Shaping a minibinder against a bacterial DNA-binding domain

A surface that mixes arginines with exposed hydrophobic groups poses two chemical problems at once: a binder must cover the oily patches while leaving the charges either paired or in water. The target here, a bacterial protein containing a methylated-DNA-[protein]-cysteine S-methyltransferase DNA-binding domain, has such a surface. All structures and outcomes below are computed, with a prediction rather than an assay deciding each verdict.

The target sequence is: MSRFAYVNGLYDRIYSTVHHVPAGQVATYAQIARIVGRCTARAVGYAMAALPCDTDVPWHRVINSQGKISPRRCGEGSARQRQLLEGEDIRFDQQGRVDLSVVGWAGPE

The starting 70-residue minibinder is: MKLKDLSLEELQELKDKFERLFNGEIEDSDEAMEIIYRIDELTGDDGDESPARYFEIMDLIKKLIKEKQQ

The binder's second helix lies across target L10, A43 and Y46, while its D30 and D40 pair with target R38 and R42. The first and third helices add further packing. Each variant is made from the best design so far, called the incumbent, and compared with it. Residues belong to the binder unless identified as the target's.

The first variant combines S50Q and F55Q. Loop residue S50 grazes target S70, and F55, in the third helix, rests against target R73. The pair is expected to hurt. Q50 only brushes target R42, Q55 finds no lasting partner, and neighbouring E49 loses its packing. Either the lost aromatic contact or a disturbed loop could be responsible.

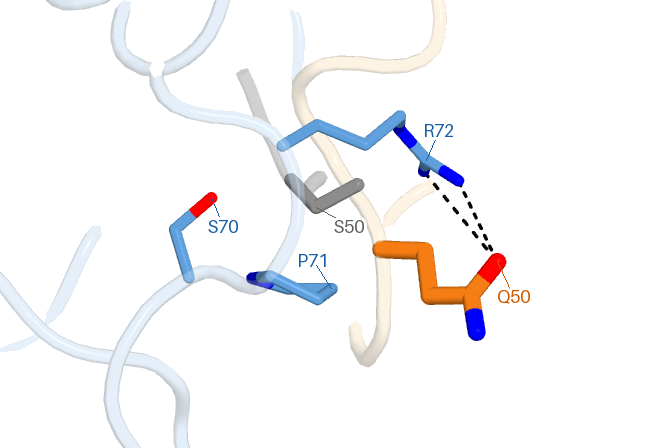
S50Q near target S70, P71 and R72, with the old side chain in gray, the new one in orange and target residues in blue. The close-ups each come from a single predicted structure, whose polar contacts are dashed; a bond that most other predictions lack is treated as absent in the text.

The next variant carries F22I, G24M and S50L. F22, in the first helix, covers target A49 and A50, while the loop residues G24 and S50 skim target Y6 to N8 and S70, respectively. These edits are expected to hurt badly. M24 reaches target Y11, Y15 and A50, but I22 and L50 make only glancing contact. A branched isoleucine may be a poor substitute for a flat ring over the alanines, though its effect is not isolated.

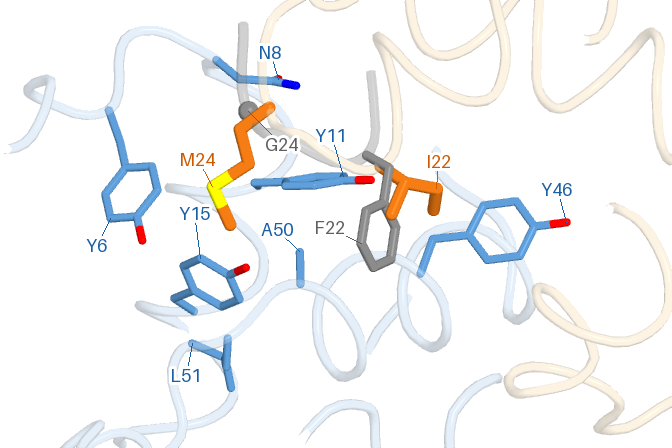
G24M and F22I with target Y6, Y11, Y15, Y46 and A50.

P51I alters the start of the third helix, where proline nestles among target Y29, A49, S70 and R72. On its own, this edit is expected to hurt greatly. Isoleucine keeps most of those partners but loses target S70, and E49 comes away from target Y29 and A41. Proline's compact ring and constrained backbone probably set a local shape that hydrophobicity alone cannot reproduce.

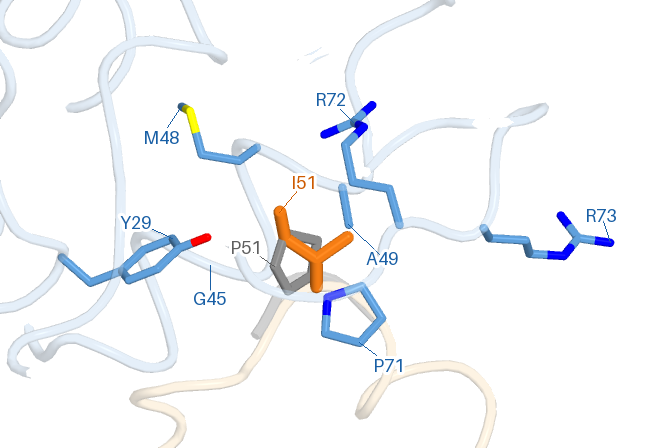
P51I among target Y29, A49, P71 and R72.

D40P and Y54E change a second-helix aspartate paired with target R42 and a third-helix tyrosine lying against target Y46. Little net change is expected, and the incumbent stays. P40 packs against target R42, E54 scarcely reaches the target, and F22 and I39 now meet target Y46. This repacking may offset the lost salt bridge and ring contact.

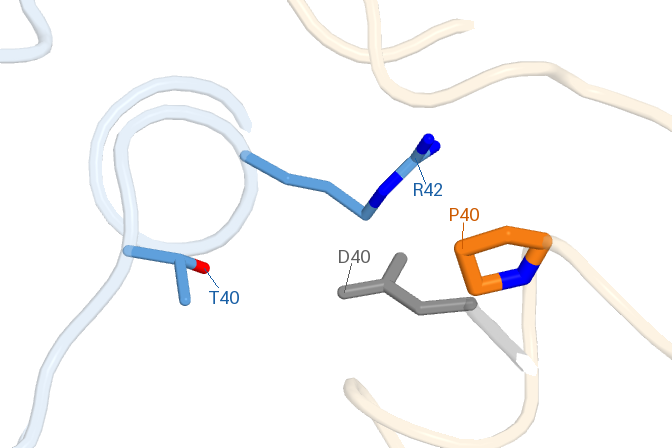
D40P beside target T40 and R42.

Another variant joins E25I, E49W and P51T. In the loops, E25 has no stable partner and E49 lies against target Y29 and A41, while P51 occupies its niche by target A49 and R72. The combination is expected to hurt severely. W49 spreads over target Y29, R42, G45 and Y46, and T51 hydrogen-bonds to target S70 and P71. Given the isoleucine result, losing proline plausibly outweighs these additions.

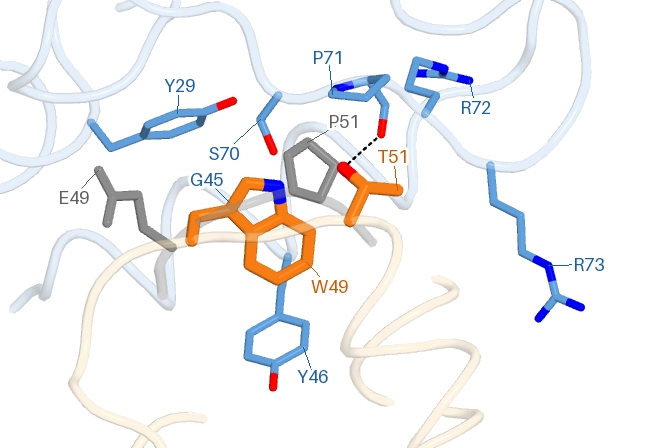
E49W and P51T with target Y29, G45, Y46, S70 and P71.

I39L, in the second helix, and D45E, in the following loop, replace residues that lightly touch target Y46 and R42, respectively. Together they are expected to hurt. Both new side chains remain at the fringe of the interface, and I36 gains contact with target R42. The contacts do not explain the decline.

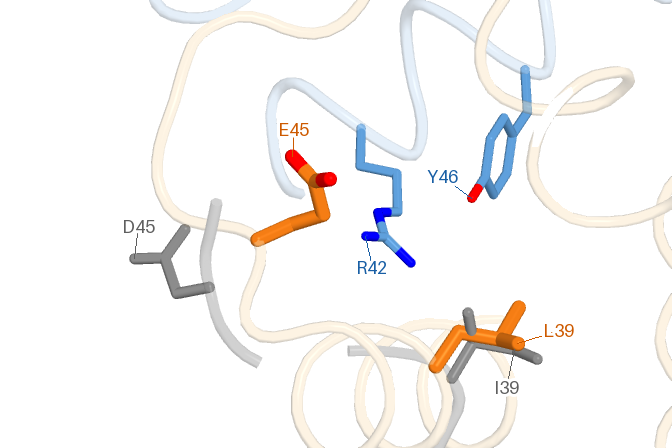
I39L and D45E near target R42 and Y46.

S29D comes with R53Y. S29, early in the second helix, touches target L10 and hydrogen-bonds to its backbone, while R53, in the third, sits near the like charge of target R42. The expected effect is neutral, so neither edit is kept. D29 retains the hydrogen bond and adds a salt bridge to target R13, and Y53 leans on target R42. Both changes look favorable, but A32 loses its packing against target L10, which may be an offsetting cost.

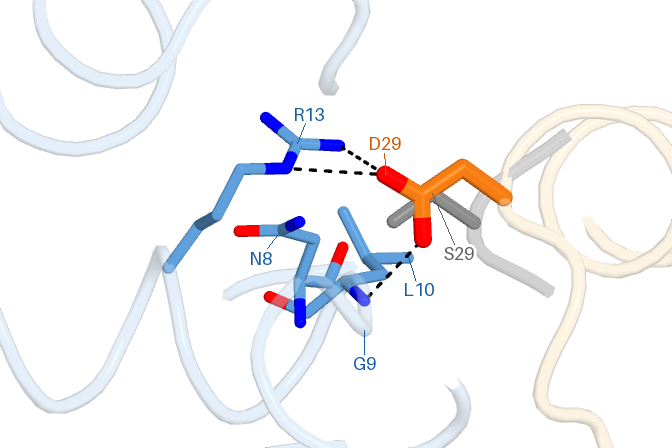
S29D beside target N8, G9, L10 and R13.

E25I is next paired with P51W, changing the unengaged loop glutamate and the proline that meets target Y29, A49, S70 and R72. This variant is expected to hurt a great deal. Tryptophan contacts target A49, P71 and R72 and hydrogen-bonds to the target backbone, but gives up target Y29 and S70. Aliphatic, polar and aromatic replacements have now all accompanied large losses, suggesting a need for proline's particular geometry.

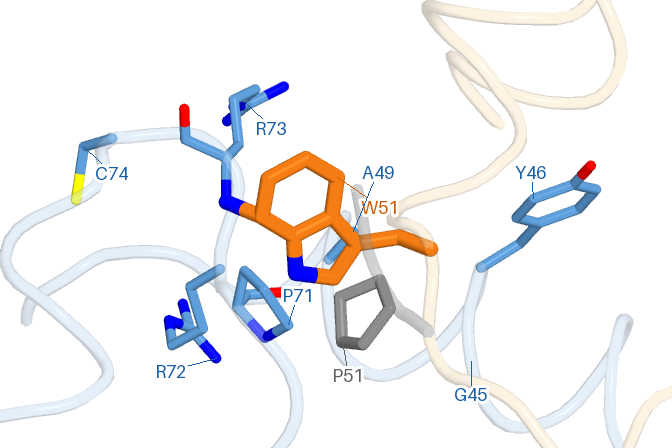
P51W with target A49, P71, R72 and R73.

Q12E, S29D and E49G are tried together. Q12, in the first helix, makes no lasting contact, S29 bonds to the backbone of target L10, and E49 rests on target Y29 and A41. The set is expected to help, and it becomes the incumbent. E12 stays unengaged, while D29 hydrogen-bonds to the backbone of target G9 and L10 and pairs with target R13. G49 only skims the surface. Because S29D earlier appeared in a neutral variant, glycine may contribute by easing the loop's fit, but the credit cannot be divided.

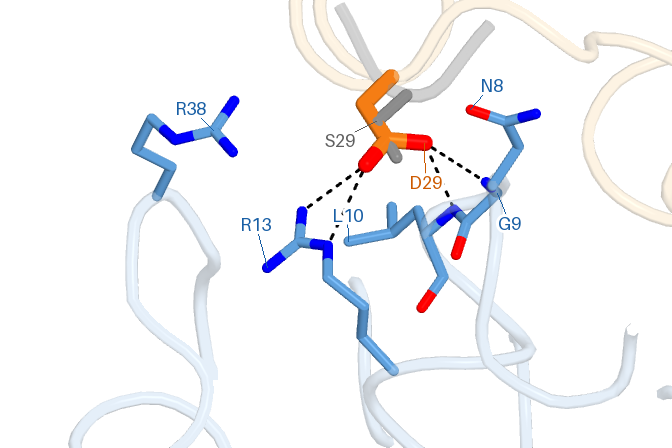
S29D with target G9, L10, R13 and R38.

F22H exchanges the first-helix ring that covers target A49 and A50. This single edit is expected to help and is carried forward. Histidine covers the same alanines, while L21 gains target Y11, D40 hydrogen-bonds to target Y46, and the G44 backbone bonds to target R42. D45 and Y54 lose contacts in return. A smaller, more polar ring may preserve flat packing while letting the surrounding interface settle.

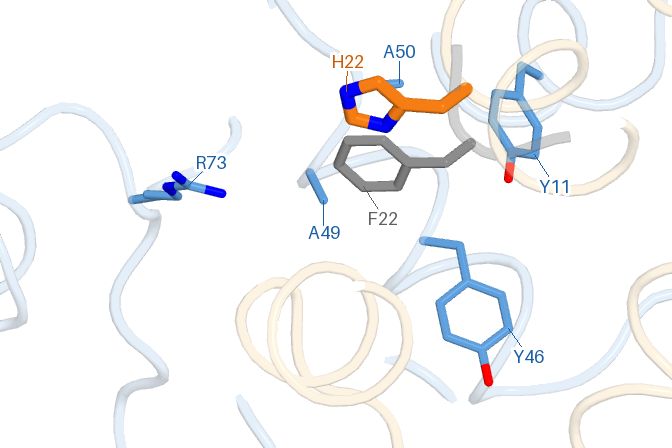
F22H near target Y11, Y46, A49 and A50.

A32V and F55Q alter a second-helix alanine at the edge of target L10 and the phenylalanine now lying on target A49 and R73. They are expected neither to help nor to hurt, and are not retained. V32 brushes target L10 and Y11, and Q55 hardly reaches target R73. The ring at position 55 thus seems dispensable in this setting, unless valine compensates for it.

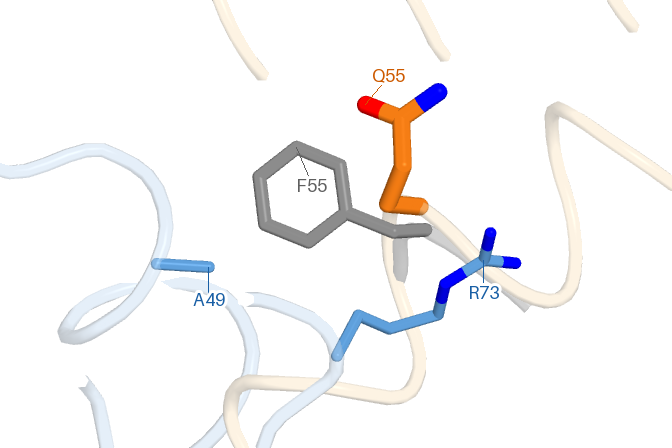
F55Q beside target A49 and R73.

D29N and I36M both fall in the second helix, where D29 pairs with target R13 and I36 sits against target A43 and Y46. The prediction is that they hurt substantially. Asparagine keeps the backbone bond to target L10 but, being neutral, loses the salt bridge. Methionine keeps isoleucine's partners. The missing charge is the most visible explanation, although a more flexible side chain at position 36 could also cost something.

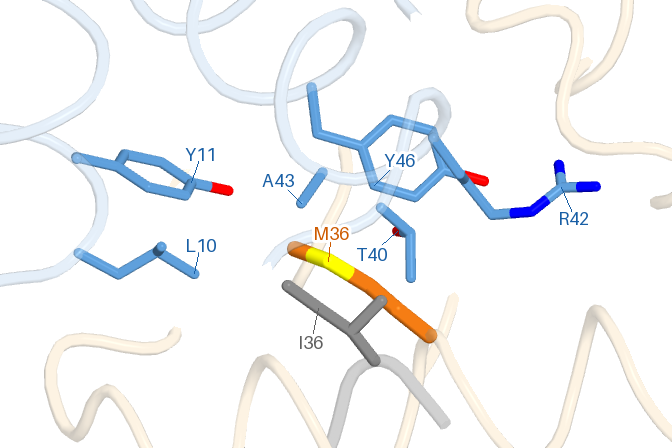
I36M among target L10, R42, A43 and Y46.

A32M, S50F and I57Y enlarge residues in different parts of the binder. A32 grazes target L10, S50 skims target Y29, G45 and S70, and I57, in the third helix, presses on target Y46. The variant is expected to hurt. M32 gains target Y11 and F50 gains target A49, but Y57 leaves target Y46, and hydrogen bonds to target R42 and Y46 disappear elsewhere. The added bulk may buy peripheral packing at the expense of the centre.

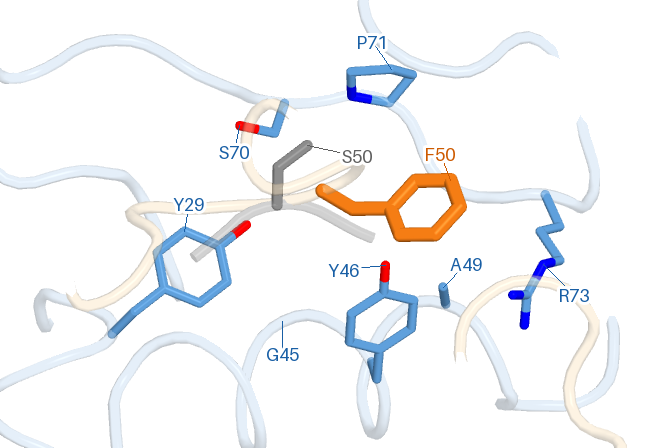
S50F with target Y29, G45, A49 and S70.

F18L replaces a first-helix ring that lies against target Y46. No appreciable difference is expected, leaving the incumbent in place. Leucine makes no consistent contact, but Y54 returns to target Y46. That tyrosine has several binder neighbours, so one can apparently stand in for another.

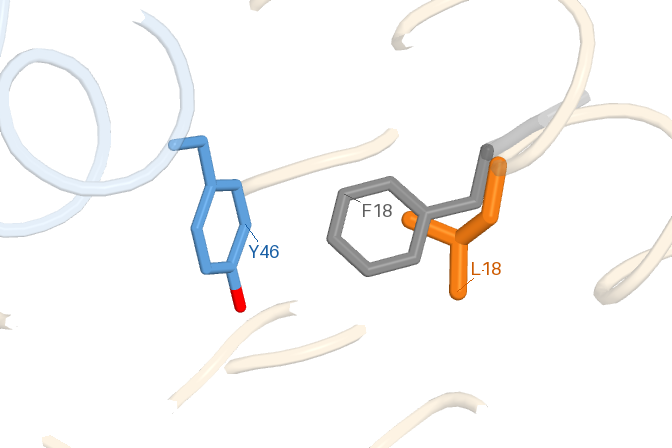
F18L near target Y46.

G24Q, I36V and Y37N form the next variant. Loop residue G24 and second-helix Y37 only brush target Y6 and T40, respectively, whereas I36 is seated on target A43 and Y46. The expected result is level with the incumbent, which stays. Q24 touches target Y11 and hydrogen-bonds to target Y15, V36 keeps isoleucine's partners, and N37 remains marginal. Valine's similar branching may suit position 36, though gains at position 24 could mask a cost.

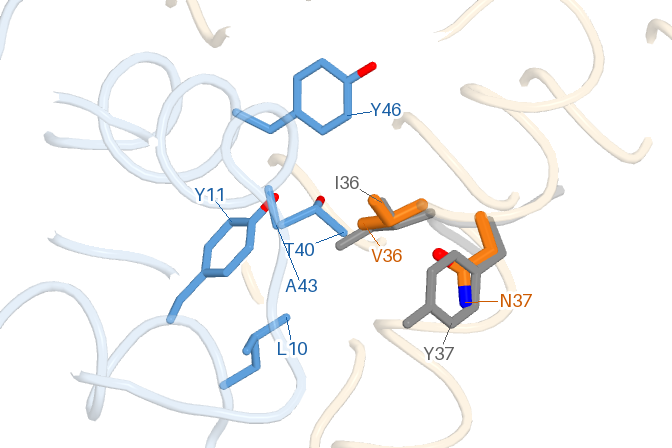
I36V and Y37N with target T40, A43 and Y46.

G44W and G49W put tryptophans in the loop between the second and third helices. The G44 backbone hydrogen-bonds to target R42, and G49 passes lightly over target Y29, A41, R42 and N64. These edits are expected to hurt. W49 packs against target A41, R42 and Y46, but W44 loses the backbone bond and R53 loses contact with target R42 and Y46. The large rings may displace useful neighbours or restrict a loop shape that glycine allows.

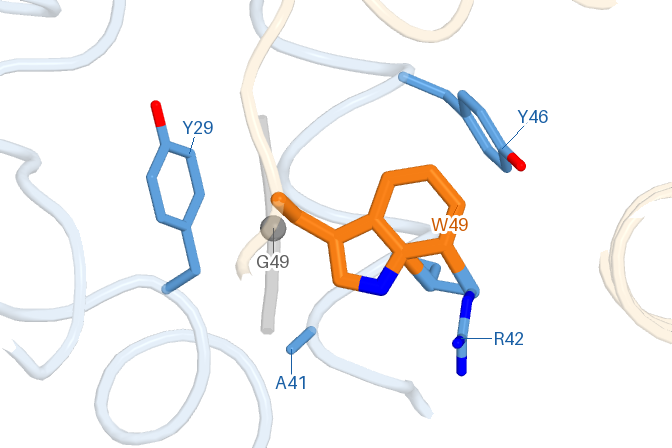
G49W among target Y29, A41, R42 and Y46.

I36F, D48S and F55V span the interface. I36 meets target A43 and Y46, loop residue D48 touches target N64 and hydrogen-bonds to target S65, and F55 covers target A49 and R73. Together the edits are expected to hurt sharply. The binder shifts on the target: F36 adds target R42 and S48 still bonds to target S65, but V55 disengages and H22 leaves target A49 and A50. An oversized ring at position 36 is a plausible wedge, although the other edits may share the blame.

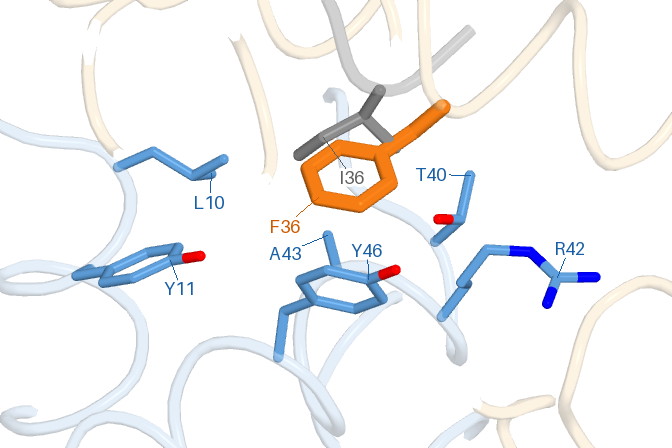
I36F with target L10, R42, A43 and Y46.

D46E and S50R change loop residues with only faint contacts, D46 to target R42 and S50 to target Y29, G45 and S70. The pair is expected to help, and both edits enter the incumbent. Neither new side chain engages firmly. Instead, the G47 backbone bonds to target R42 as the bonds from T43 and G44 disappear, P51 gains target G45, and D40 loses its bond to target Y46. The benefit may come from a rearranged loop, since the edited side chains offer no direct explanation.

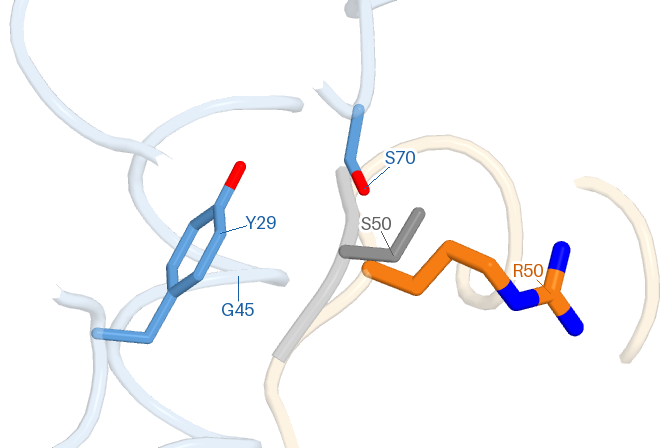
S50R near target Y29, G45 and S70.

E27V and D48W replace two loop acids. E27 skims target V7, N8 and G9, while D48 hydrogen-bonds to both the backbone and side chain of target S65. This variant is expected to hurt. V27 rests on target Y6 and W48 on target N64 and Q66, but the bonds to target S65 are gone. Nonpolar contact probably makes a poor exchange for hydrogen bonding at this polar loop.

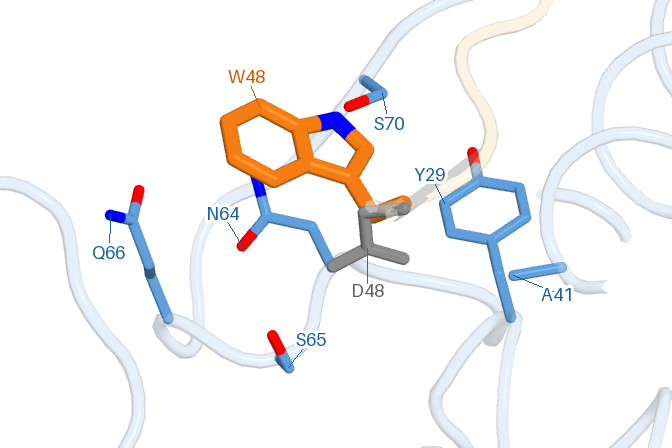
D48W beside target N64, S65 and Q66.

The best design overall carries Q12E, F22H, S29D, D46E, E49G and S50R. Together these edits are expected to help greatly relative to the start, and the interface is predicted with confidence.

Its sequence is: MKLKDLSLEELEELKDKFERLHNGEIEDDDEAMEIIYRIDELTGDEGDGRPARYFEIMDLIKKLIKEKQQ

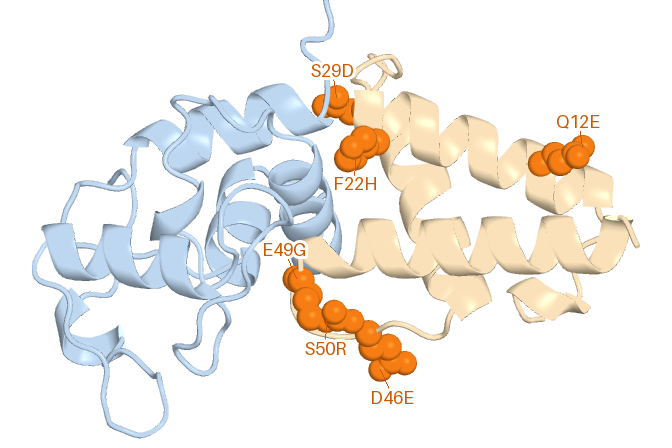
The final complex, with the target in pale blue, the binder in pale orange and side chains that differ from the start as orange spheres.

For this target, the predictions favor compact packing bordered by well-placed acids. The clearest preference is proline at position 51, fitted among target Y29, G45, M48, A49 and S70 to R72. At position 22, histidine is favored over phenylalanine for covering target A49 and A50. The remaining preferences rest on combined edits or modelled contacts. Position 36 suits a modest branched side chain, isoleucine or perhaps valine, against target A43 and Y46, while M33 covers target L10 and C39, and R53 and I57 add packing on target Y46. Aspartate at position 29 serves both the backbone of target L10 and the charge of target R13, and aspartate at position 48 hydrogen-bonds to target S65. D30 and D40 pair with target R38 and R42, although D40, like F18 and F55, can be replaced in some settings without an expected loss.

In the loop before the third helix, the predictions favor glycine at position 49 alongside E46 and R50. They weigh against replacing P51, putting a longer or bulkier residue at position 36, removing the acids at positions 29 and 48, and loading that loop with large aromatic rings, even when the rings make new contacts.